# A nanobody on a rhodanese-like domain: which side chains suit the site?

The target is a rhodanese-like domain-containing protein from Fulvivirga, and the sequence here may be one domain of it. Rhodanese-like domains are a widespread protein family, best known for sulfur-transfer enzymes.

Target sequence: MNSREFVELYNSTPFAILLDVRTEKEFKLEALKGALNIPSTQLDELKKLDKSKSYFIHCRMGGRSAMVSMIMAQEGFSHIYNLNEEFSKLQAQSIDGDLRARKAS

The binder is a nanobody, a single antibody domain that reaches its target mainly through three loops, CDR1, CDR2 and CDR3. Residues are numbered sequentially along each chain shown.

Starting nanobody: QVQLQESGGGLVQAGGSLRLSCAASGSISSDYDSTWYRQAPGKQREWVATMLSNRNTYYASSVEGRFTLSRDNAKNTVYLQMNSLKPEDTAVYYCNLESEDDGYWGQGTQVTVSS

Computed backbone of the complex, before any changes:
């Protein structure tokens, strides 16, 4: 899904988890508020997540998050949503890194 | 700028083996994750196996124990050794390489397993 669809669904999904699968270095440099960072290189940790929850998954360019999304879906995760766009476009949907903030009119 | 070429596909009898190769041309980072996907006609693309940049390997349950990933960094090539092949393994197999900055896909190689 694109960044607009991703954010709309994220904001309308109760208890949605924003999952950033970029490296720890990338995450420490800049990250969205409330994001959980589990790098795509830690597939064992990703598979241990609660499969009943809703995960909104992104990385920098969309490739790593697409891989993680397919693996998690095949592992029995029911509610997986992948951002198929660059992180910069997702950031542009935020106010100060907060996807849940309303745009001022 | 980087291109991936899959090879090693073909027609094989059930119980047989094939080794798929995914060779990268041009410059590519050594810190990449390599993934094989497959897609049978009329079906959704399916994840098969991943070798992460740290060399940890993961396999879909349908292929675990039969397929093995390896790579040759000097040749920029990733291999998928497929043993004990079944008709259900018939598909186009796609290679994907991902790094922090870039991702690359091959055009696919056909694998056909006859009974």
């Amino acid at each position: 899904m694109n960044s607009r669809e991703f954010v709309e669904l994220y904001n309308s999904t109760p208890f949605a988890i924003l999952l950033d699968v970029r490296t720890e270095k990338e995450f420490k440099l800049e990250a969205l508020k409330g994001a959980l960072n589990i790098p795509s290189t830690q597939l064992d940790e990703l598979k241990k997540l609660d499969k009943s929850k809703s995960y909104f998954i992104h990385c920098r360019m969309g490739g790593r998050s697409a891989m993680v999304s397919m693996i998690m879906a095949q592992e029995g995760f029911s509610h997986i949503y992948n951002l198929n766009e660059e992180f910069s476009k997702l950031q542009a949907q935020s106010i100060d890194g907060d996807l849940r903030a309303r745009k001022a009119s | 700028q980087v291109q991936l070429q899959e090879s090693g596909g073909g027609l094989v009898q059930a119980g047989g083996s094939l080794r798929l190769s995914c060779a990268a041309s041009g410059s590519i980072s050594s810190d990449y994750d390599s993934t094989w996907y497959r897609q049978a006609p009329g079906k959704q693309r399916e994840w098969v196996a991943t070798m992460l940049s740290n060399r940890n390997t993961y396999y879909a349950s349908s292929v675990e124990g039969r397929f093995t990933l390896s790579r040759d960094n000097a040749k920029n090539t990733v291999y998928l050794q497929m043993n004990s092949l079944k008709p259900e393994d018939t598909a186009v197999y796609y290679c994907n390489l991902e790094s922090e900055d870039d991702g690359y896909w091959g055009q696919g190689t056909q694998v056909t397993v006859s009974s």

The site on the target combines helices with nearby loops. Leu43, Met67, Met70 and Ile71 give it a greasy character. Around them lie charged residues: Glu26 and Asp44 are negative, while Lys47, Arg60 and Arg64 are positive. Thr23, Ser40 and Thr41 add small polar surfaces.

In the starting pose, the binder's framework residues Tyr37 and Arg45 lie against target Met70, and binder Trp47 covers Ile71 and Gln74. The loops handle the rest. The structures and the effects on binding described here are all computed; none has been measured in a laboratory.

## CDR2 over Leu43 and Asp44

Trial 1. What happens if two CDR2 contacts shrink together, through L52V + Y58S? In the starting design, which is the current lead, binder Leu52 sits against target Thr41 and Leu43. Binder Tyr58 covers Leu43 and Asp44 and also hydrogen-bonds to Asp44.

Result: Predicted affinity falls sharply, and the current lead stays. The model finds no dependable placement for either new side chain. A likely reason is lost bulk, since serine is far smaller than tyrosine and cannot cover the same surface.

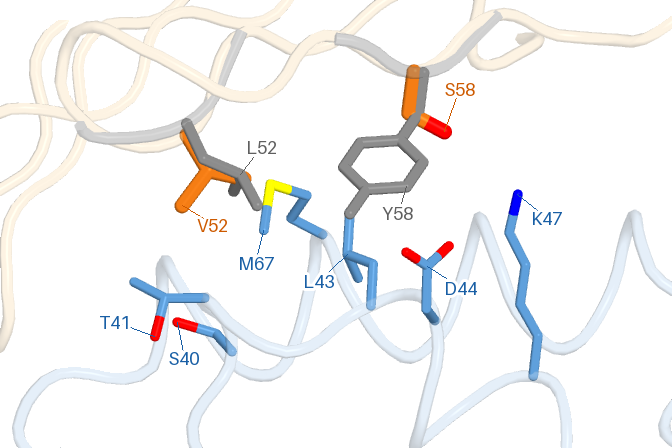
L52V + Y58S laid onto the earlier design's pose, with old side chains in gray, new ones in orange, and target residues including Thr41, Leu43 and Asp44 in blue. Throughout, dashed lines are the polar contacts of just the one model drawn; the discussion ignores those that don't recur across predictions.

Trial 2. Can the loops on either side of the site take D33N + S99R? Binder Asp33, in CDR1, only grazes target Ser40, Thr41 and Met67. Binder Ser99, in CDR3, lightly touches Arg64.

Result: Predicted affinity falls, so neither mutation is kept. Both new residues lack a reliable modelled position. One possible factor is that arginine at 99 brings a positive charge toward target Arg64, but the trial cannot separate the two mutations.

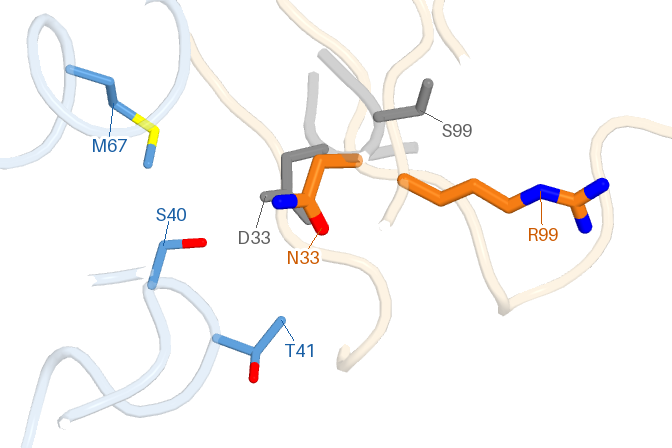
D33N + S99R near target residues Ser40, Thr41 and Met67.

Trial 3. Does keeping an aromatic ring at 58 change the picture, in L52V + Y58F? The current lead is still the starting design, with Leu52 on Thr41 and Leu43, and Tyr58 on Leu43 and Asp44. Phenylalanine keeps tyrosine's ring but lacks its hydroxyl group.

Result: Predicted affinity falls, though less steeply than with serine at 58, and the lead is unchanged. Again the model offers no trustworthy contacts for the new pair. Because valine at 52 is common to both trials, the comparison suggests that a ring at 58 is less harmful than serine in that setting.

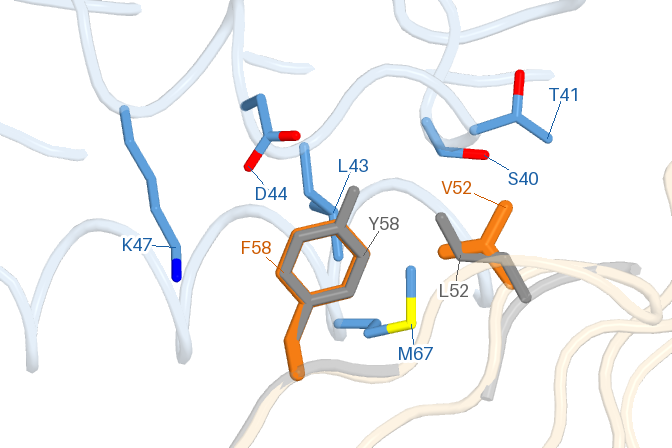
Y58F + L52V laid onto the earlier design's pose, beside target residues Leu43, Asp44 and Lys47.

## CDR3 along Arg60 and Arg64

Trial 4. Can CDR3 give up two acids, as in E100V + D101Y? Binder Glu100 hydrogen-bonds to target Thr23, touches Thr23 and Glu26, and makes a backbone hydrogen bond to Arg64. It also sits near the like charge of Glu26. Binder Asp101 forms a salt bridge with Arg60.

Result: Predicted affinity falls, and both acids remain in the lead. Val100 makes only slight contact with Thr23, Glu26, Arg60 and Arg64, while Tyr101 just brushes Arg60. The likely cost is electrostatic: neither newcomer has a negative charge to pair with arginine.

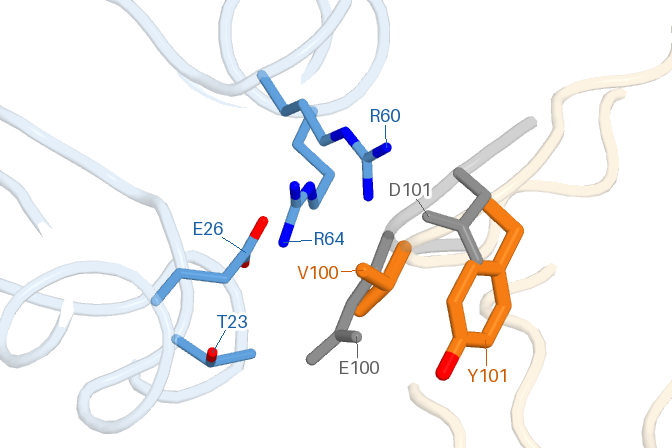
E100V + D101Y with target residues Thr23, Glu26, Arg60 and Arg64.

Trial 5. How does the site respond to T50S + E98H? Binder Thr50, in CDR2, rests on target Met67. Binder Glu98, in CDR3, lies against Gly63.

Result: Predicted affinity holds about steady, and the current lead is retained. Ser50 makes weaker contact with Met67, while His98 keeps Gly63 and adds Arg64. These small changes may offset each other, though the pair does not show what either does alone.

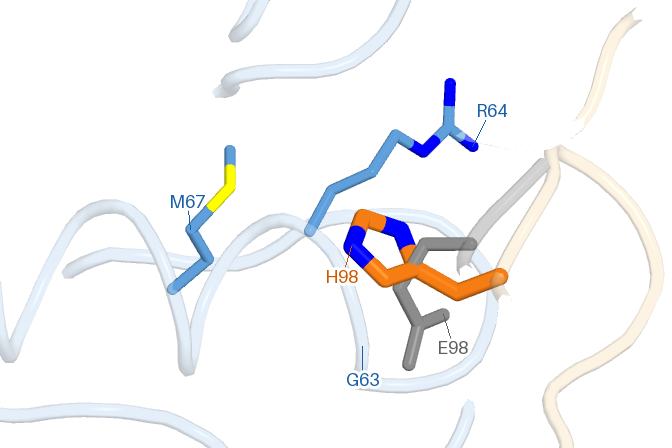
E98H beside target residues Gly63, Arg64 and Met67.

Trial 6. Would a closer mimic of glutamate help, in E100Q + D101G? The lead's Glu100 still engages Thr23, Glu26 and Arg64, and Asp101 still pairs with Arg60. Glutamine resembles glutamate in size but is neutral; glycine has no side chain to reach with.

Result: Predicted affinity falls sharply, and the lead stands. Neither replacement settles into a dependable position. Loss of the acidic group that pairs with Arg60 is a plausible contributor, but the share due to each mutation is unknown.

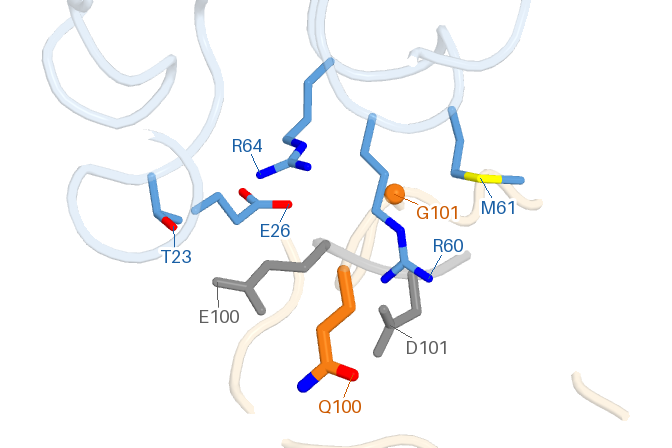
E100Q + D101G laid onto the earlier design's pose, near target residues Thr23, Glu26, Arg60 and Arg64.

Trial 7. What does a large aromatic residue in CDR1 do when paired with a lysine in CDR3, in D33Y + S99K? In the lead, Asp33 grazes Ser40, Thr41 and Met67, and Ser99 grazes Arg64.

Result: Predicted affinity falls, and the mutations are dropped. Tyr33 now rests on Thr41, but Lys99 has no lasting target contact, and the whole pose shifts. Binder Tyr37 gains Gly63, Tyr58 gains Ile71, and Glu98 exchanges its Gly63 contact for a salt bridge with Arg64. Trp47 loses Ile71, and Glu100 moves away from the like charge of Glu26. Tyrosine's size may help displace the binder, although lysine could also contribute.

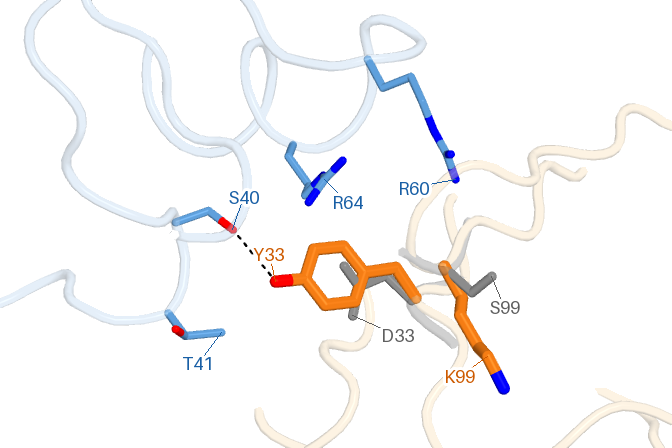
D33Y + S99K, with the old binder laid onto the new pose, near target residues Ser40, Thr41, Arg60 and Arg64.

## From Met67 to the Asp44 rim

Trial 8. Could T35V + Y58H suit the site? Binder Thr35, in CDR1, barely reaches target Met67. Tyr58 covers Leu43 and Asp44 and hydrogen-bonds to Asp44.

Result: Predicted affinity rises, and both mutations carry forward into a new current lead. Val35 now lies firmly against Met67. His58 keeps Leu43 but gives up the Asp44 contacts. A nonpolar valine beside methionine is a reasonable explanation, though the benefit cannot be assigned to one mutation.

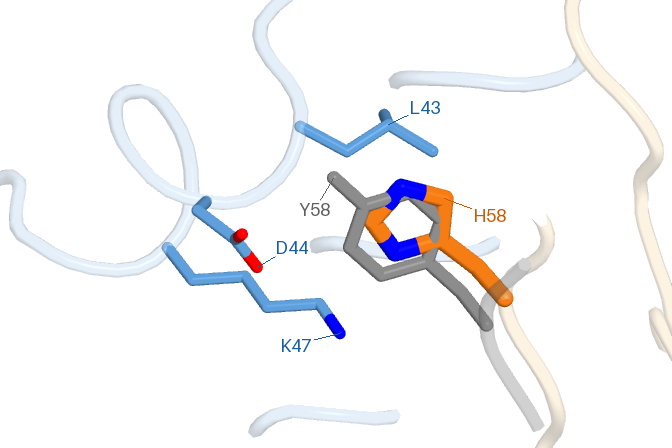
Y58H with target residues Leu43, Asp44 and Lys47.

Trial 9. What follows from N56K + E98L, a new charge in CDR2 and a lost one in CDR3? Binder Asn56 has no steady target contact. Glu98 touches Gly63.

Result: Predicted affinity rises again, and the current lead now includes both mutations. Lys56 forms a salt bridge with target Asp44, while Leu98 reaches Gly63, Arg64 and Met67. Opposite charges at one end and greasy contact at the other both make chemical sense, but their separate contributions are unresolved.

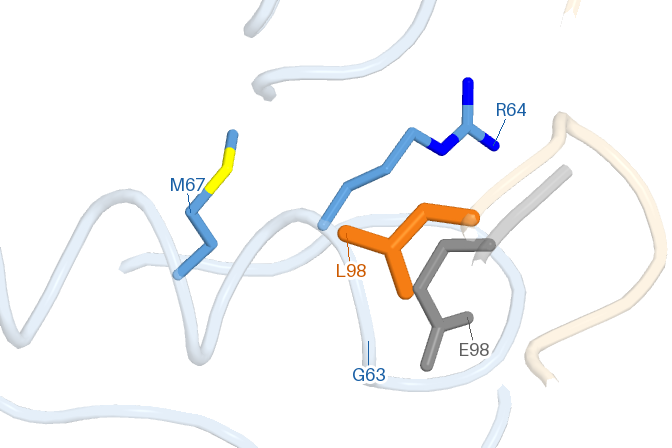
E98L with target residues Gly63, Arg64 and Met67.

Trial 10. Can an aromatic ring replace the leucine, in L98Y + S99T? The lead's Leu98 covers Gly63, Arg64 and Met67, and Ser99 skims Arg64.

Result: Predicted affinity falls, and Leu98 and Ser99 remain. Tyr98 keeps only Gly63, and Thr99 still just skims Arg64. Binder Asp33 moves onto Met67. Tyrosine's larger, more polar side chain may fit less well here than leucine.

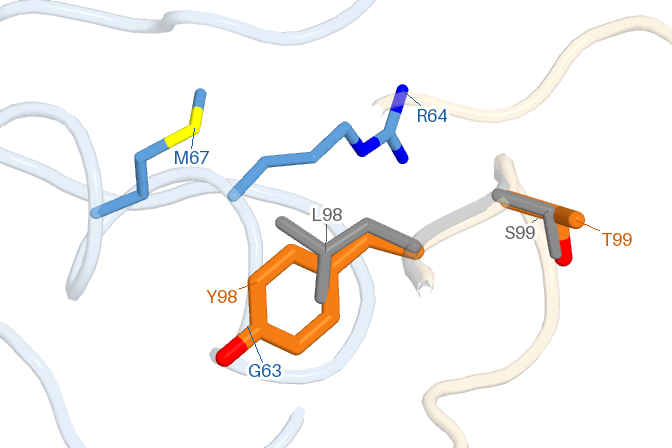
L98Y + S99T near target residues Gly63, Arg64 and Met67.

## CDR1 and CDR2 from Ser40 to Lys47

Trial 11. Do longer side chains in CDR1 gain ground, in D33K + V35L? Asp33 in the lead lightly touches Ser40 and Thr41, and Val35 rests on Met67.

Result: Predicted affinity falls, leaving the lead as it was. Lys33 contacts Ser40 and Met67, and Leu35 keeps Met67. Elsewhere, Thr50 loses Met67 and Glu100 loses its packing against Glu26. The added bulk may disturb neighboring contacts, but the two mutations cannot be told apart.

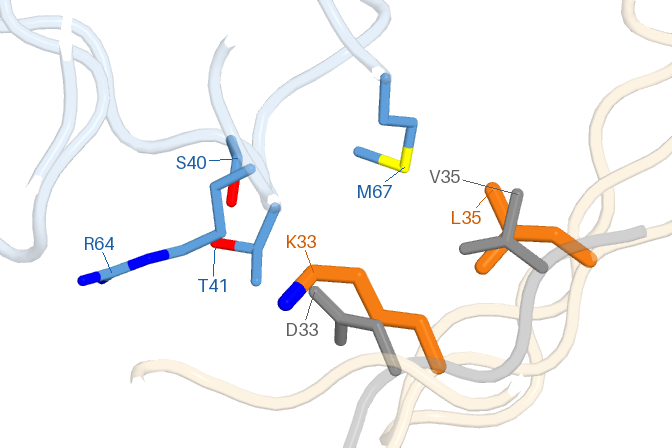
D33K + V35L near target residues Ser40, Thr41, Arg64 and Met67.

Trial 12. Can polar groups take over in CDR2, with L52N + H58R? Leu52 touches Thr41 and Leu43, while His58 lies on Leu43.

Result: Predicted affinity falls sharply, and neither mutation is adopted. Asn52 stays on Thr41 and its side chain hydrogen-bonds to that residue's backbone, but it loses Leu43. Arg58 keeps Leu43 and forms a salt bridge with Asp44, yet sits near the like charge of Lys47. That repulsion may offset some of the gain; even so, the contacts do not fully explain so large a drop.

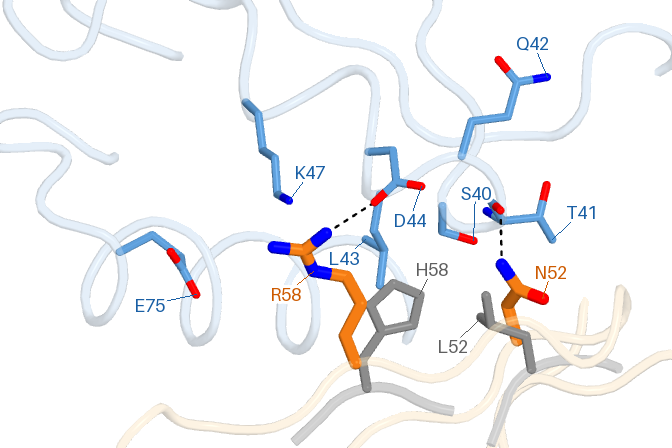
H58R + L52N with target residues Thr41, Leu43, Asp44 and Lys47.

## CDR1 and CDR3 around Met67

Trial 13. Is a shorter greasy residue enough at 98, in T50N + L98V? Thr50 rests on Met67, and Leu98 spans Gly63, Arg64 and Met67.

Result: Predicted affinity falls, and the lead is kept. Asn50 only skims Leu43 and Ile71, while Val98 retains Gly63 and Arg64 but loses Met67. Asp33 and Leu52 pick up Met67, and Asn54 hydrogen-bonds to the backbone of Thr41; Glu100 loses its packing on Thr23. Valine's shorter reach is a likely factor, with asparagine's effect mixed in.

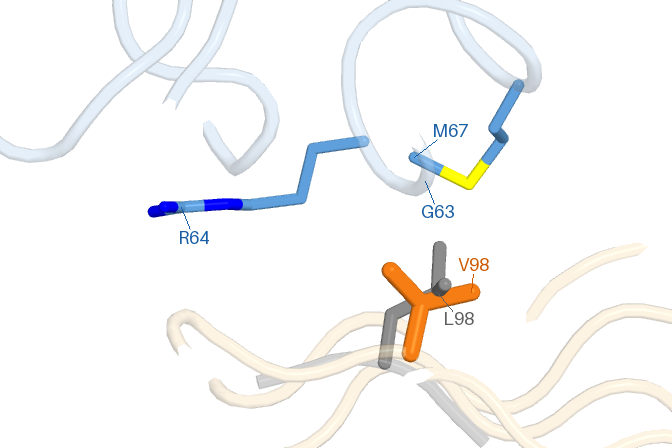
L98V beside target residues Gly63, Arg64 and Met67.

Trial 14. What happens when two polar residues are simplified, in D33T + S53A? Asp33 makes faint contact with Ser40 and Thr41. Binder Ser53, in CDR2, has no steady target contact.

Result: Predicted affinity rises, and both mutations enter the current lead. The contacts barely account for it: Thr33 lightly touches Thr41 and Met67, Ala53 touches nothing steadily, and Leu52 even loses Leu43. Removing aspartate's charge near Met67 may help, but this remains tentative.

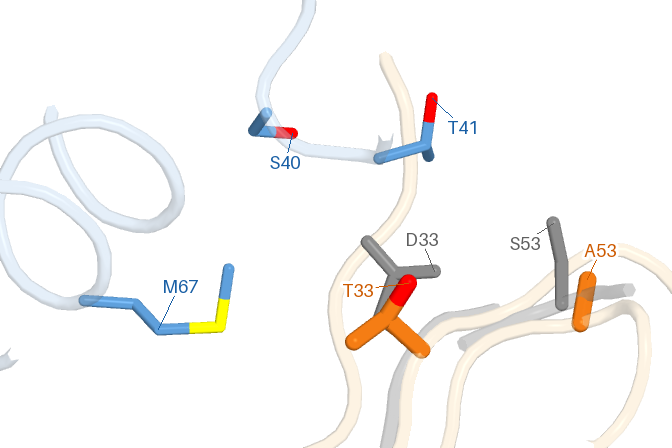
D33T + S53A near target residues Ser40, Thr41 and Met67.

Trial 15. Would more contact from CDR1 and CDR3 help, in T33N + S99M? The lead's Thr33 grazes Thr41 and Met67, and Ser99 grazes Arg64.

Result: Predicted affinity falls sharply, so Thr33 and Ser99 stay. Yet Asn33 rests on Met67 and its side chain hydrogen-bonds to the backbone of Ser40, Met99 makes a backbone hydrogen bond to Arg64, and Leu52 regains Leu43. Against this, His58 loses a hydrogen bond to Lys47, and Glu100 loses its packing on Glu26. The listed contacts do not explain the size of the drop.

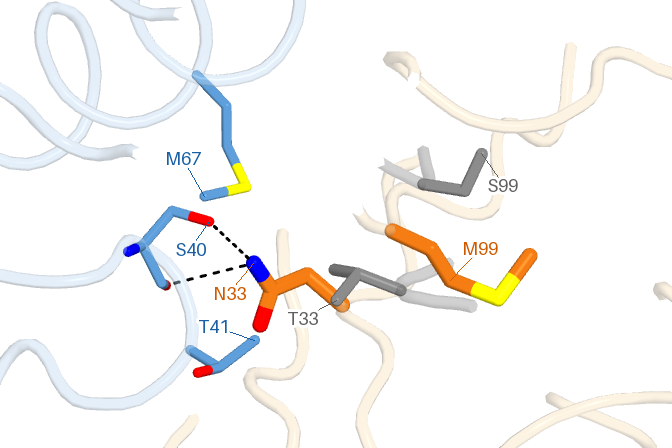
T33N + S99M near target residues Ser40, Thr41 and Met67.

Trial 16. Can position 98 carry a positive charge, in L98K + S99G? Leu98 still covers Gly63, Arg64 and Met67, with Ser99 lightly on Arg64.

Result: Predicted affinity falls sharply, and the lead holds its place. The model gives no reliable position for Lys98 or Gly99. Lysine puts a positive charge where leucine touched a methionine and an arginine, which is a plausible problem.

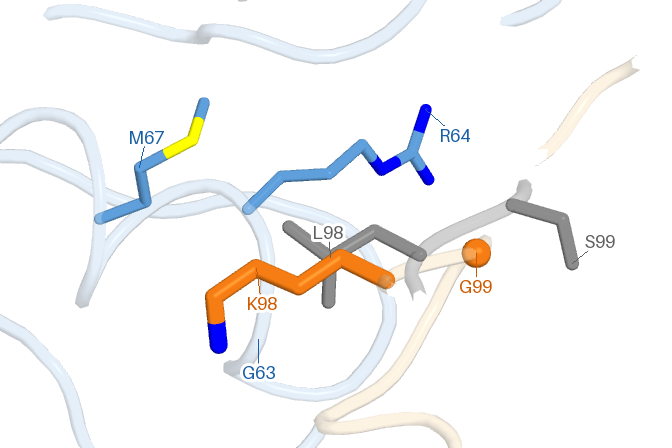
L98K + S99G with target residues Gly63, Arg64 and Met67.

Trial 17. How do V35H + L52M fare? Val35 rests on Met67, and Leu52 now touches only Thr41.

Result: Predicted affinity falls sharply, and both mutations are set aside. His35 keeps Met67, and Met52 covers Thr41 and Leu43. However, Trp47 loses Gln74, Thr50 loses Met67, and His58 loses its hydrogen bond to Lys47. Histidine is bulkier and more polar than valine, which may upset this greasy area, but Met52 could share the blame.

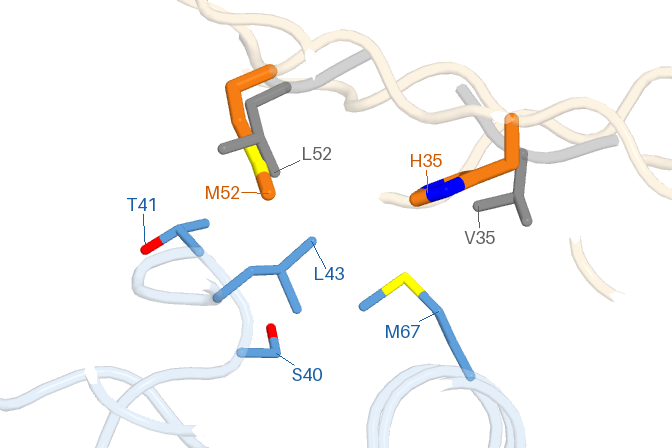
L52M + V35H near target residues Thr41, Leu43 and Met67.

Trial 18. Does the largest aromatic side chain work at 98, in L98W + S99D? Leu98 spans Gly63, Arg64 and Met67, and Ser99 brushes Arg64.

Result: Predicted affinity falls sharply, and the lead is unchanged. Trp98 keeps Arg64 and Met67 but loses Gly63, and Asp99 has no steady contact. Asp101 gains packing on Arg60 and a salt bridge with Arg64, while Thr50 loses Met67 and Glu100 loses its packing on Glu26 and Arg64. Tryptophan's bulk may force these rearrangements.

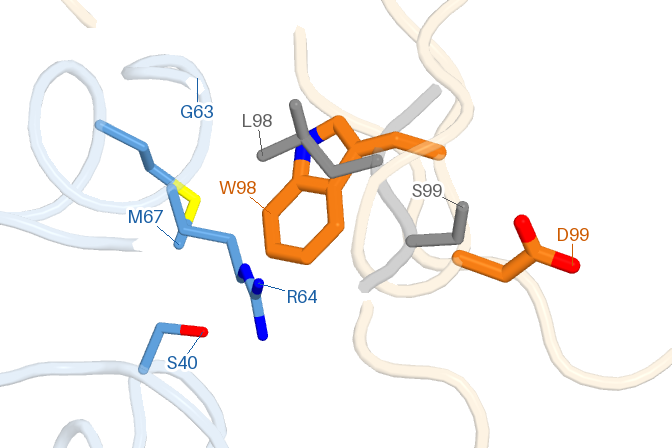
L98W + S99D with target residues Ser40, Gly63, Arg64 and Met67.

## The whole interface

The best design overall is the lead set in Trial 14. It combines D33T + T35V + S53A + N56K + Y58H + E98L, and its predicted affinity is far above that of the starting nanobody. The model is confident in its interface, but whether it really binds is unknown.

Final nanobody: QVQLQESGGGLVQAGGSLRLSCAASGSISSDYTSVWYRQAPGKQREWVATMLANRKTHYASSVEGRFTLSRDNAKNTVYLQMNSLKPEDTAVYYCNLLSEDDGYWGQGTQVTVSS

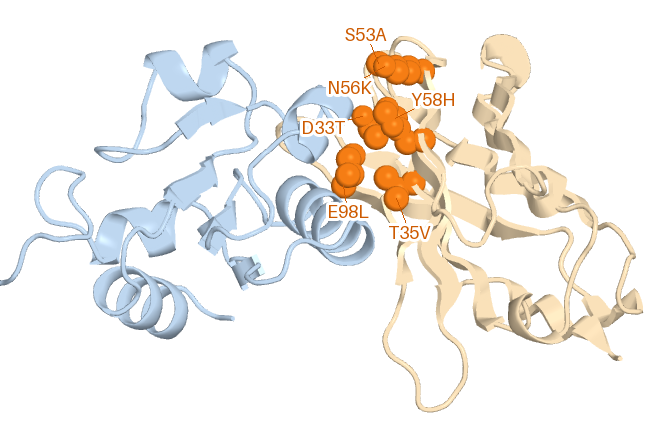
The whole final complex, with the target in pale blue, the binder in pale orange, and the side chains that differ from the start as orange spheres.

## What this target wants from a binder

The predictions favor a greasy center around target Met67. Binder position 98 looks best as leucine: valine, tyrosine, lysine and tryptophan all come out lower, each alongside a second mutation. Position 35 favors compact, nonpolar valine over leucine or histidine, with the same caution. Framework residues Tyr37 and Trp47 extend this surface over Met70, Ile71 and Gln74. They were never mutated, so their importance is inferred from contacts alone.

At the charged edges, the predictions favor keeping Glu100 and Asp101 in CDR3, facing Thr23, Arg64 and Arg60. Both trials that replaced them lowered predicted affinity, but always as a pair. Lys56 suits target Asp44 by opposite charge, although it arrived together with Leu98.

In CDR2, Leu52 is worth keeping; valine, asparagine and methionine all appear in weaker designs. Histidine is favored at 58, where it can touch Leu43 and hydrogen-bond to Lys47, while serine, phenylalanine and arginine appear in weaker ones. Thr50 tolerates serine in one neutral pair, but asparagine appears in a losing one.

At position 33, small, uncharged threonine is favored over the other residues tried, for reasons the contacts leave unclear. Ser99 is best left alone, since every trial that changed it lowered predicted affinity, always with a partner mutation. The broader caution is to avoid excess bulk or misplaced charge near Met67 and Arg64, and not to judge a mutation by its new contacts alone: several designs gained hydrogen bonds or salt bridges and still lost predicted affinity.